# Antibody Fv variants against a cupin type-2 domain-containing protein

Target, a cupin type-2 domain-containing protein: MSDVQTETLADLSGEPHATVFADGPRTVRLSLAAGESLPEHDHPGVDVLLVGLGGHLTVELDGEPHDLRDGDVLRVAGEHRIEPRAREDSTALVVLAPREGDDA

Starting Fv (heavy chain H: and light chain L:, each numbered sequentially): VH: QVQLVQSGAEVKKPGASVKVSCKASGYTFTDYAINWVRQAPGQGLEWMGEIILWNGITYYDEKFQGRVTMTRDTSISTAYMELSRLRSDDTAVYYCARGPDLFFLTLDYWGQGTTVTVSS VL: DIQMTQSPSFLSASVGDRVTITCRASQSISSFAAWYQQKPEKAPKRLIYKTSSLDSGVPSRFSGSGSGTEFTLTISSLQPEDFATYYCQQAHRNKYTFGQGTKLEIK

Backbone model:
């Protein structure tokens, strides 16, 4: 029995997002066309990783811009408000990571 | 092929609670969120809240905070909305609707609606 | 919080007419507006997402446009089956917000 799960991002359907892994951790491919943005949102209770896979996203975090290009990685606490905006056709991986340190 | 099927109509007295179910089929249930939207007779659409199906996290509109509870049972692909301390102005059609679970954007598939009538 | 105000609230038009419904948001948030059609005693059906993208199976006579705080739904040649109530919608800060609706009657 295999515990390995693989996905090919180009084969997934869905915009602006496609589910890559449902959990362990929750992983989504984000695709935005040039000029598109997602509404401002947050993800309380998790850390958010964004991995640039192509194009150029400007990710506003509480209104402060952060660029994400191919190969860039951004990590932020999910309580921050996130607004990704595509400067060109862009793809990113979004990972909702469980928060460490709950063993008090 | 995506389908959301809701439980049947309910008649309740003021002060009671109602629990409406929404069974999903035709897609991977935990890939999405379920939203609840109500519509009073002759009125517009009013968003009540959302449940993220893979982890159970909820978002409630302030109007319903403290009276609404949204849950799900992933083993049977079913979401639930319970509204307590009902008043006559809670008389409405209650819809479940599918949306993305990562962020709030739009609602692509809707259940058929469940009529809840609250009268003395 | 965002308020979405539609105009007009009621519209009467003839088959073949061009009709336009306007939705104004109380502040500028994104290009992501949606439009829904609801027929009597039926659930809403999404027509348009991302301001101008038609859902599958929606007739090409429907179109959407807008940016900033103003969004429009246009039906270029009204058909008898377009009698319905239309709602705009946006999302902001983990909340969905709908316009109050526009009832379209066909003469």
């Amino acid at each position: 029995m295999s515990d390995v799960q693989t996905e090919t991002l180009a084969d997934l359907s869905g915009e602006p997002h496609a589910t890559v892994f449902a959990d362990g951790p929750r992983t989504v491919r984000l695709s935005l066309a040039a000029g598109e943005s997602l509404p401002e949102h947050d993800h309380p209770g998790v850390d958010v990783l964004l991995v640039g896979l192509g194009g150029h996203l400007t990710v506003e975090l509480d209104g402060e811009p952060h660029d994400l290009r191919d190969g860039d990685v951004l990590r932020v606490a999910g309580e921050h408000r996130i607004e990704p905006r595509a400067r060109e056709d862009s793809t990113a991986l979004v990972v909702l990571a469980p928060r460490e340190g709950d063993d008090a | 092929q995506v389908q959301l099927v809701q439980s049947g109509a309910e008649v309740k007295k003021p002060g009671a609670s109602v629990k409406v179910s929404c069974k999903a089929s035709g897609y991977t249930f935990t890939d999405y969120a379920i939203n609840w939207v109500r519509q009073a007779p002759g009125q517009g659409l009013e968003w009540m809240g959302e449940i993220i199906l893979w982890n159970g996290i909820t978002y409630y509109d302030e109007k319903f905070q403290g009276r609404v509870t949204m849950t799900r049972d992933t083993s049977i692909s079913t979401a639930y909305m319970e509204l307590s301390r009902l008043r006559s102005d809670d008389t409405a059609v209650y819809y479940c609707a599918r949306g993305p679970d990562l962020f709030f954007l739009t609602l692509d598939y809707w259940g058929q609606g469940t009529t809840v009538t609250v009268s003395s | 919080d965002i308020q979405m105000t539609q105009s007009p609230s009621f519209l009467s038009a003839s088959v073949g007419d061009r009709v336009t419904i306007t939705c104004r948001a109380s502040q500028s948030i994104s290009s992501f507006a949606a439009w829904y059609q609801q027929k009597p005693e039926k659930a809403p059906k999404r027509l348009i997402y991302k301001t101008s993208s038609l859902d599958s199976g929606v007739p090409s006579r429907f179109s959407g446009s807008g940016s900033g705080t103003e969004f429009t739904l246009t039906i270029s040649s009204l058909q008898p089956e377009d009698f319905a109530t239309y709602y705009c919608q946006q999302a902001h800060r983990n909340k969905y917000t709908f316009g109050q609706g526009t009832k379209l009657e066909i003469k």

All structures and changes in binding were computed predictions, not laboratory measurements.

## CDR-L3 and the CDR-H3 loop

L:Arg93→Gln was predicted to be tolerated. The arginine had formed a salt bridge and a backbone hydrogen bond with target Glu40, but also lay against the like-charged target Arg81. Glutamine hardly reached either, so losing attraction and repulsion together may have evened out. The starting Fv remained the template, the design on which each new candidate was built.

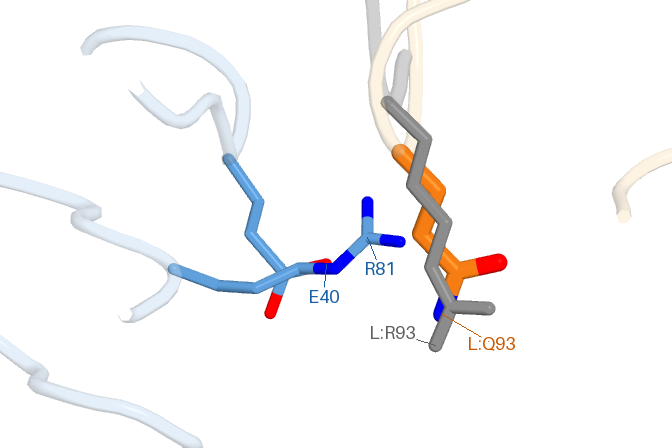
L:Arg93→Gln beside target Glu40 and Arg81, with the old side chain gray, the new one orange and target residues blue. Dashes in these pictures mark polar contacts in a single prediction; some don't hold up in repeat predictions, and the text doesn't count them.

The H:Leu102→Pro/H:Phe104→Thr candidate was predicted to bind far worse and was dropped. The leucine had rested against target Val28, His43, Val94 and Leu96, its backbone hydrogen-bonded to His43, while the phenylalanine only grazed target Pro39. The mutant could not be placed reliably. Proline restricts the backbone and may have distorted the loop, but its effect was not isolated.

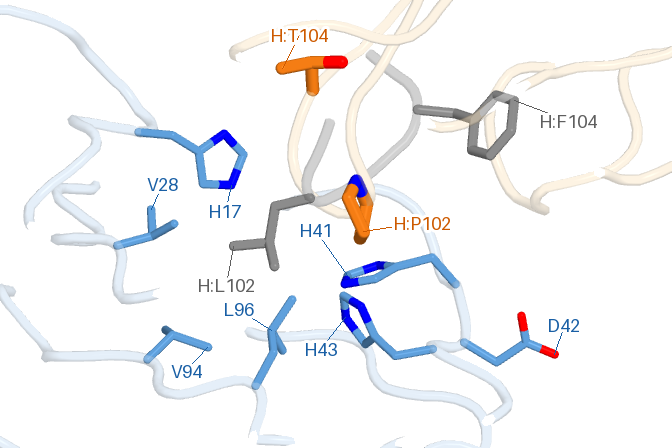
H:Leu102→Pro/H:Phe104→Thr with target Val28, His43, Val94 and Leu96.

H:Pro100→Val/H:Phe103→Tyr left predicted binding about the same, and the template stood. Valine largely gave up the proline's contact with target His17, while tyrosine met target His17, Leu38 and His41 as phenylalanine had. H:Leu105 gained contact with target Leu38, and L:Ser31 hydrogen-bonded to the backbone of target Ser37, without net benefit.

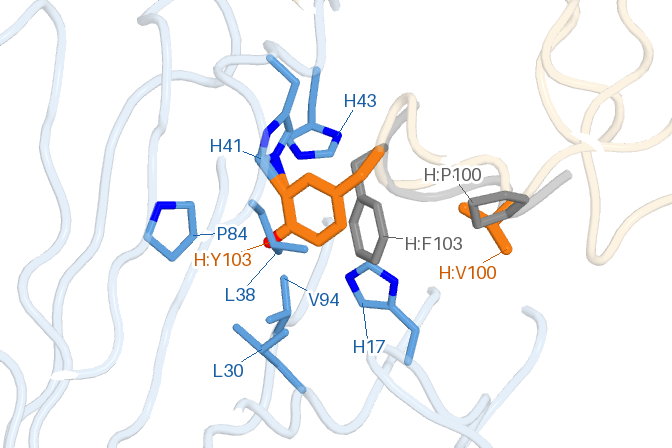
H:Pro100→Val/H:Phe103→Tyr near target His17, Leu38 and His41.

## CDR-H3 and CDR-L1 around target His17 and Leu38

With H:Leu102→Val/L:Phe32→Tyr, the Fv was predicted to bind better, and this candidate became the template. The shorter valine sat against target His17 and Val28, leaving Val94 and Leu96 but keeping the backbone bond to His43. Tyrosine retained target Leu38 and exchanged Leu32, Glu36 and Ser37 for Pro16. L:Ala91 also reached target Pro39. This candidate alone could not show which mutation helped.

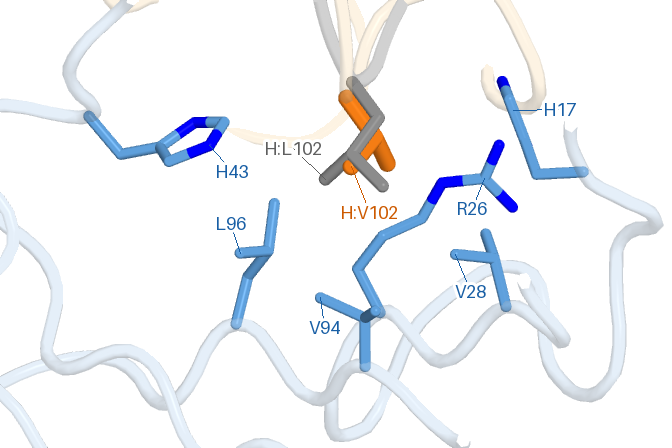
H:Leu102→Val among target His17, Val28, His43, Val94 and Leu96.

L:Tyr32→His/L:Arg93→Asn was predicted to be neutral and was not carried forward. Histidine stayed against target Leu38 and hydrogen-bonded to target Glu36, which lost its salt bridge to L:Lys50. Asparagine preserved only the backbone bond to target Glu40, again suggesting that the arginine's charge was dispensable. Elsewhere, H:Asp31 gained a hydrogen bond to target Thr19.

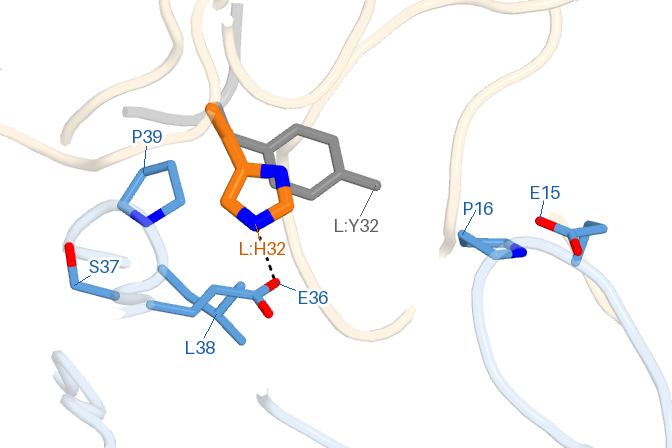
L:Tyr32→His beside target Pro16, Glu36 and Leu38.

H:Phe103→Val was predicted to be strongly advantageous and entered the template. The ring had contacted target His17, Leu30, Leu38 and His41; valine traded Leu30 for Pro39 and kept the rest. H:Tyr59 gained a hydrogen bond to target Asp42, although H:Val102 lost its backbone bond to target His43 and L:Ala91 left target Pro39. A compact, branched side chain may have let the loop settle more easily against this surface.

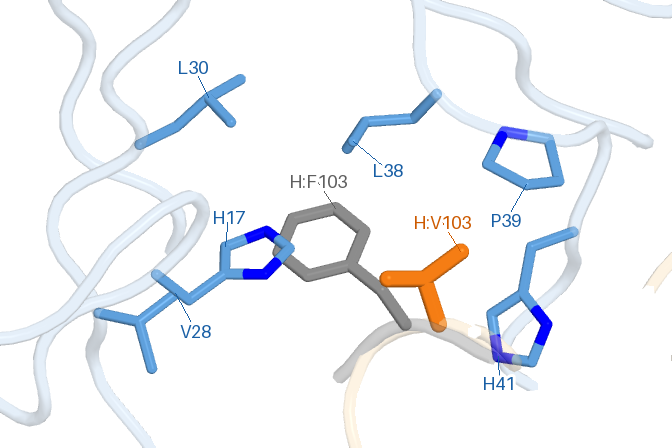
H:Phe103→Val among target His17, Leu30, Leu38, Pro39 and His41.

The reversion L:Tyr32→Phe was predicted to bind worse, so tyrosine stayed. In this template tyrosine leaned only on target Leu38, whereas phenylalanine also touched Pro16, Leu32 and Ser37. The contacts therefore did not explain the result. A polar group may suit this position, which would also fit the tolerance of histidine.

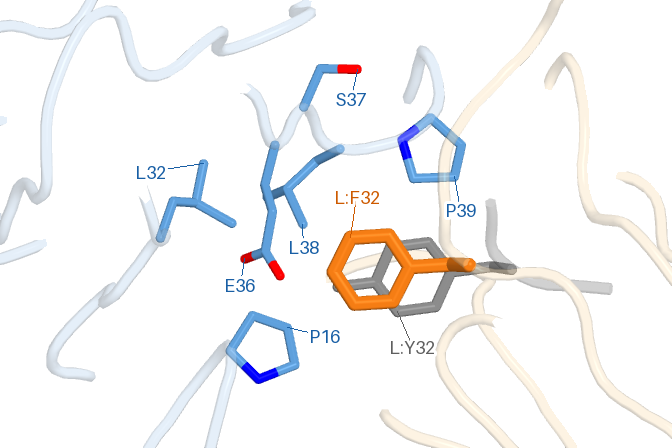
L:Tyr32→Phe with target Pro16, Leu32, Ser37 and Leu38.

H:Val103→Trp/H:Leu105→Tyr was predicted to be severely damaging and was discarded. Tryptophan kept target Leu38 and His41, reached Pro84 and hydrogen-bonded to the Pro39 backbone, but left His17. Tyrosine held target Pro16 without the leucine's contact with Pro39, and L:Ser30 lost Pro39 too. The added bulk plausibly spoiled the close fit around that proline, though neither mutation was tested alone.

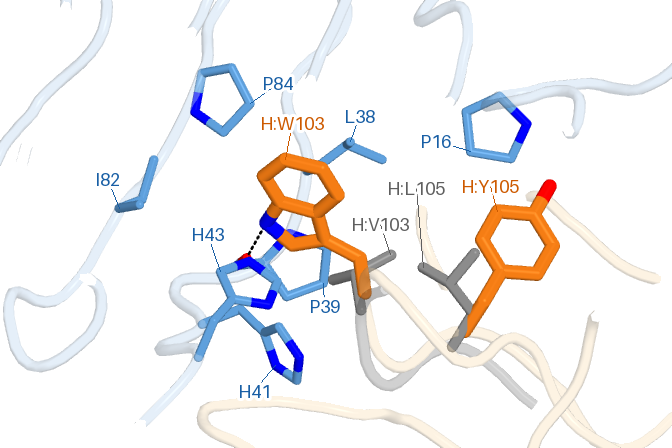
H:Val103→Trp/H:Leu105→Tyr with target Pro16, Leu38, Pro39, His41 and Pro84.

## Around target Asp42 and Arg26

Predicted binding was essentially unchanged by H:Tyr59→Phe, and the template kept its tyrosine. Removing the hydroxyl cost the hydrogen bonds to the side chain and backbone of target Asp42, and H:Trp54 slipped off target Leu96. The ring still lay against target Pro44. Those bonds apparently added little, perhaps because water could satisfy the same groups.

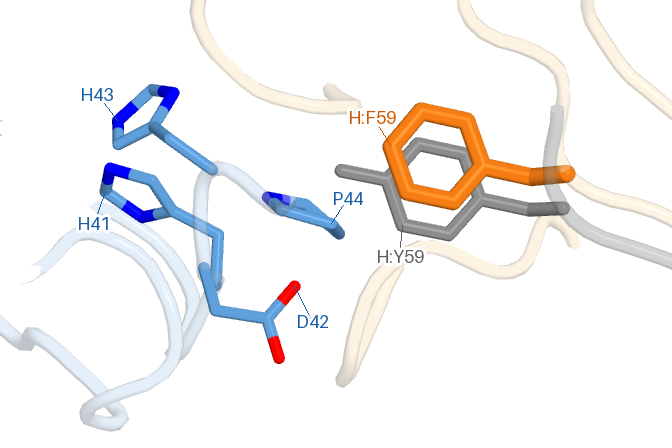
H:Tyr59→Phe beside target Asp42 and Pro44.

The H:Trp54→Phe candidate was predicted to bind worse and was set aside. Tryptophan had spanned target Arg26, Val46 and Leu96, but the smaller ring reached only Arg26. H:Tyr59 also lost its hydrogen bonds to target Asp42, while L:His92 gained contact with target Glu40. The broad indole was probably needed to cover the hydrophobic patch beside the arginine.

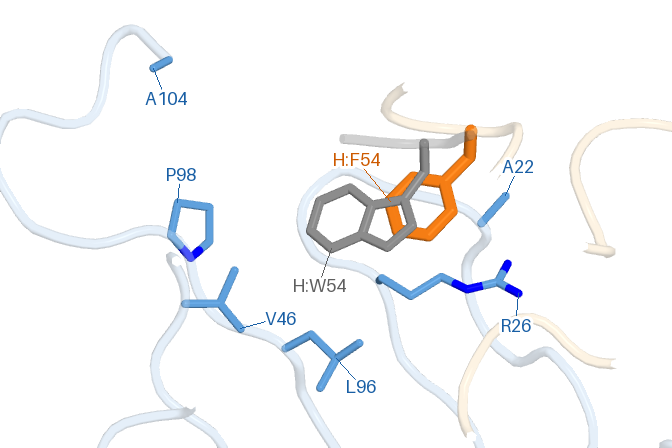
H:Trp54→Phe near target Arg26, Val46 and Leu96.

For L:Asn94→Tyr, the prediction was much worse binding, and asparagine was retained. It had hydrogen-bonded to target Asp42; with tyrosine, no dependable binding arrangement emerged. A large ring may not have fitted where the small amide sat, but there were no reliable new contacts to confirm this.

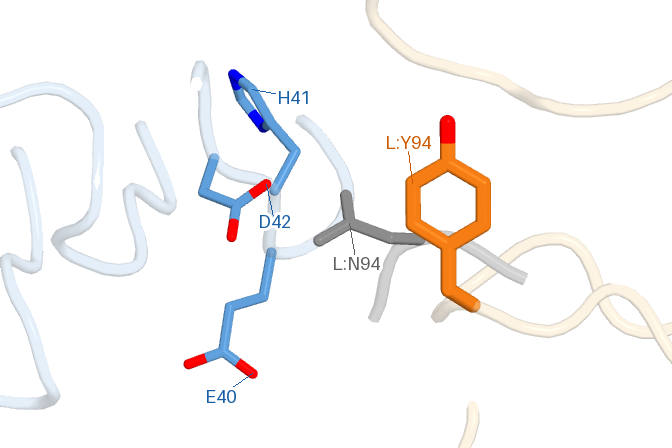
L:Asn94→Tyr with target Glu40, His41 and Asp42.

H:Asp31→Arg/H:Val102→Lys was predicted to be highly damaging and was not kept. The aspartate had held target Arg26 through a salt bridge and a backbone hydrogen bond, and the valine had nestled against target His17, Val28 and His43. The new complex was too uncertain to interpret. Either charge repulsion at position 31 or a charge buried at position 102 could have been responsible.

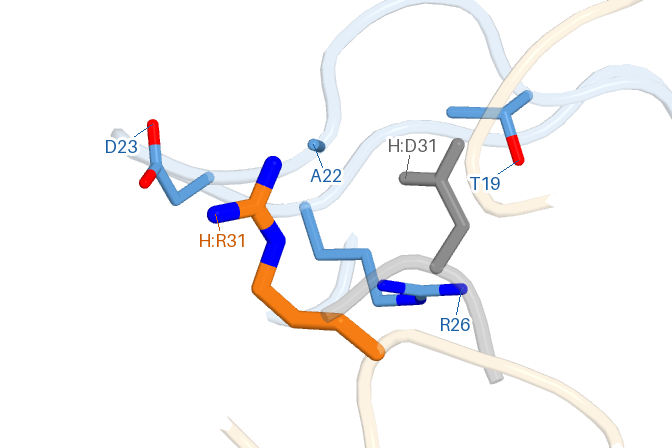
H:Asp31→Arg near target Thr19, Asp23 and Arg26.

## CDR-H3 and the surrounding loops

The H:Val102→Ile/H:Val103→Tyr candidate was predicted to bind far worse, leaving the template unchanged. Isoleucine touched the same target residues as valine. Tyrosine added target Pro16 and hydrogen bonds to the side chain and backbone of His17, but gave up Pro39. Both residues grew, so crowding may have outweighed the new polar contacts.

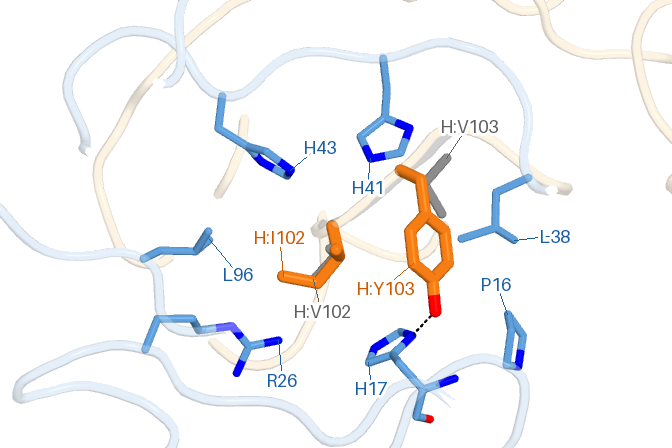
H:Val102→Ile/H:Val103→Tyr among target Pro16, His17, Leu38, His41 and His43.

H:Ile57→Tyr/H:Phe104→Pro was predicted to be advantageous, and both mutations joined the template. Tyrosine lay against target Pro44, which isoleucine had only brushed. Proline, like phenylalanine, scarcely met the target but may have stiffened the loop. H:Val102 regained its backbone bond to target His43, H:Asp31 reached target Thr19 and L:Ile29 reached target Pro39, while L:Asn94 lost its bond to the target Asp42 side chain. The gain could not be assigned to either mutation.

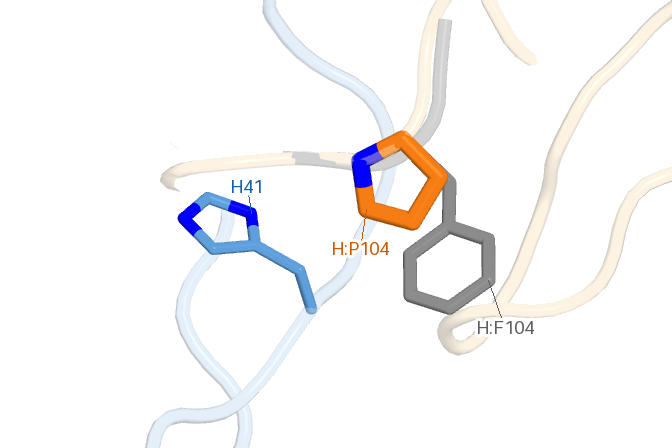
H:Phe104→Pro beside target His41.

With H:Val102→Leu/H:Val103→His, predicted binding fell sharply, and the valines stayed. Leucine still met target His17, Val28 and His43 but lacked the backbone bond. Histidine hydrogen-bonded to target His17 and left Pro39. L:Ile29 also lost target Pro39, and L:Tyr32 lost target Pro16. Larger residues here again seemed to unsettle the neighboring contacts.

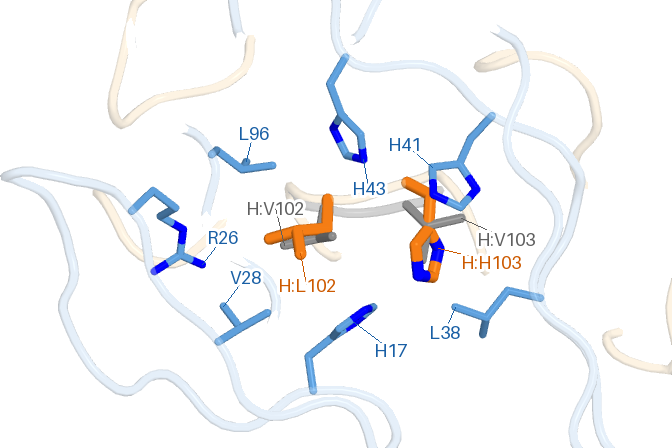
H:Val102→Leu/H:Val103→His with target His17, Val28, Leu38, His41 and His43.

H:Trp54→Asp/L:Ile29→Tyr was predicted to be very damaging and was rejected. Tryptophan had covered target Arg26, Val46, Leu96 and Pro98, whereas aspartate made no lasting contact, even with the arginine. Tyrosine lost the isoleucine's hold on target Pro39 and only skimmed Glu83. The salt bridge from H:Asp31 to target Arg26 also disappeared. Uncovering the hydrophobic patch likely contributed, as with phenylalanine at H:54, although the light-chain mutation may have shared the blame.

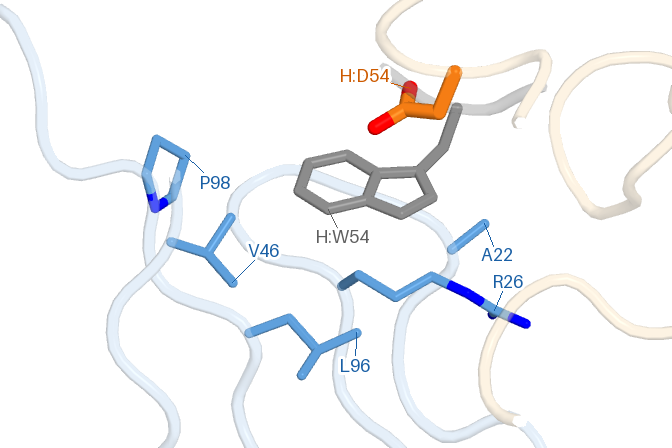
H:Trp54→Asp near target Arg26, Val46, Leu96 and Pro98.

## The whole interface

The best candidate carried H:Ile57→Tyr/H:Leu102→Val/H:Phe103→Val/H:Phe104→Pro/L:Phe32→Tyr and was predicted to bind far better than the starting Fv, with a confidently modelled interface.

Its sequence: VH: QVQLVQSGAEVKKPGASVKVSCKASGYTFTDYAINWVRQAPGQGLEWMGEIILWNGYTYYDEKFQGRVTMTRDTSISTAYMELSRLRSDDTAVYYCARGPDVVPLTLDYWGQGTTVTVSS VL: DIQMTQSPSFLSASVGDRVTITCRASQSISSYAAWYQQKPEKAPKRLIYKTSSLDSGVPSRFSGSGSGTEFTLTISSLQPEDFATYYCQQAHRNKYTFGQGTKLEIK

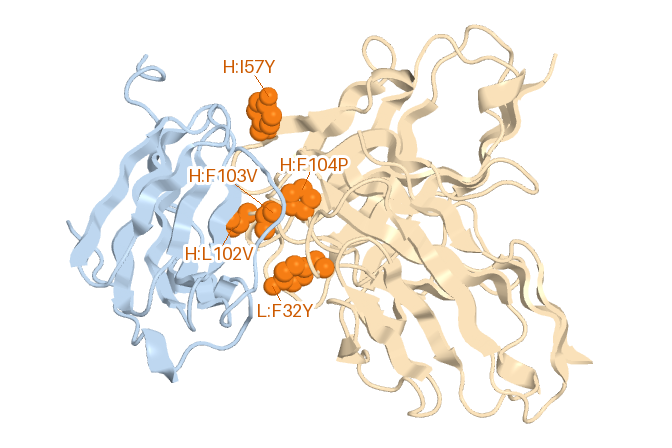
The final complex, with the target pale blue, the binder pale orange and side chains that differ from the start as orange spheres.

The predictions favored compact hydrophobic residues in CDR-H3: valine at H:102 against target His17, Val28 and His43 and, most clearly, valine at H:103 against target Leu38, Pro39 and His41. Around them, they favored tryptophan at H:54 over target Val46 and Leu96, tyrosine rather than phenylalanine at L:32, and H:Tyr57 on target Pro44 together with H:Pro104. The best candidate also kept the acidic H:Asp31 and H:Asp101 paired with target Arg26, and the small, polar L:Asn94 by target Asp42. The charge at L:93 and the hydroxyl at H:59 appeared optional.

The predictions argued against shrinking H:54, placing tyrosine at L:94, or putting a ring at H:103, even one that added hydrogen bonds. On the evidence of paired mutations only, they also disfavored proline or lysine at H:102 and a positive charge at H:31.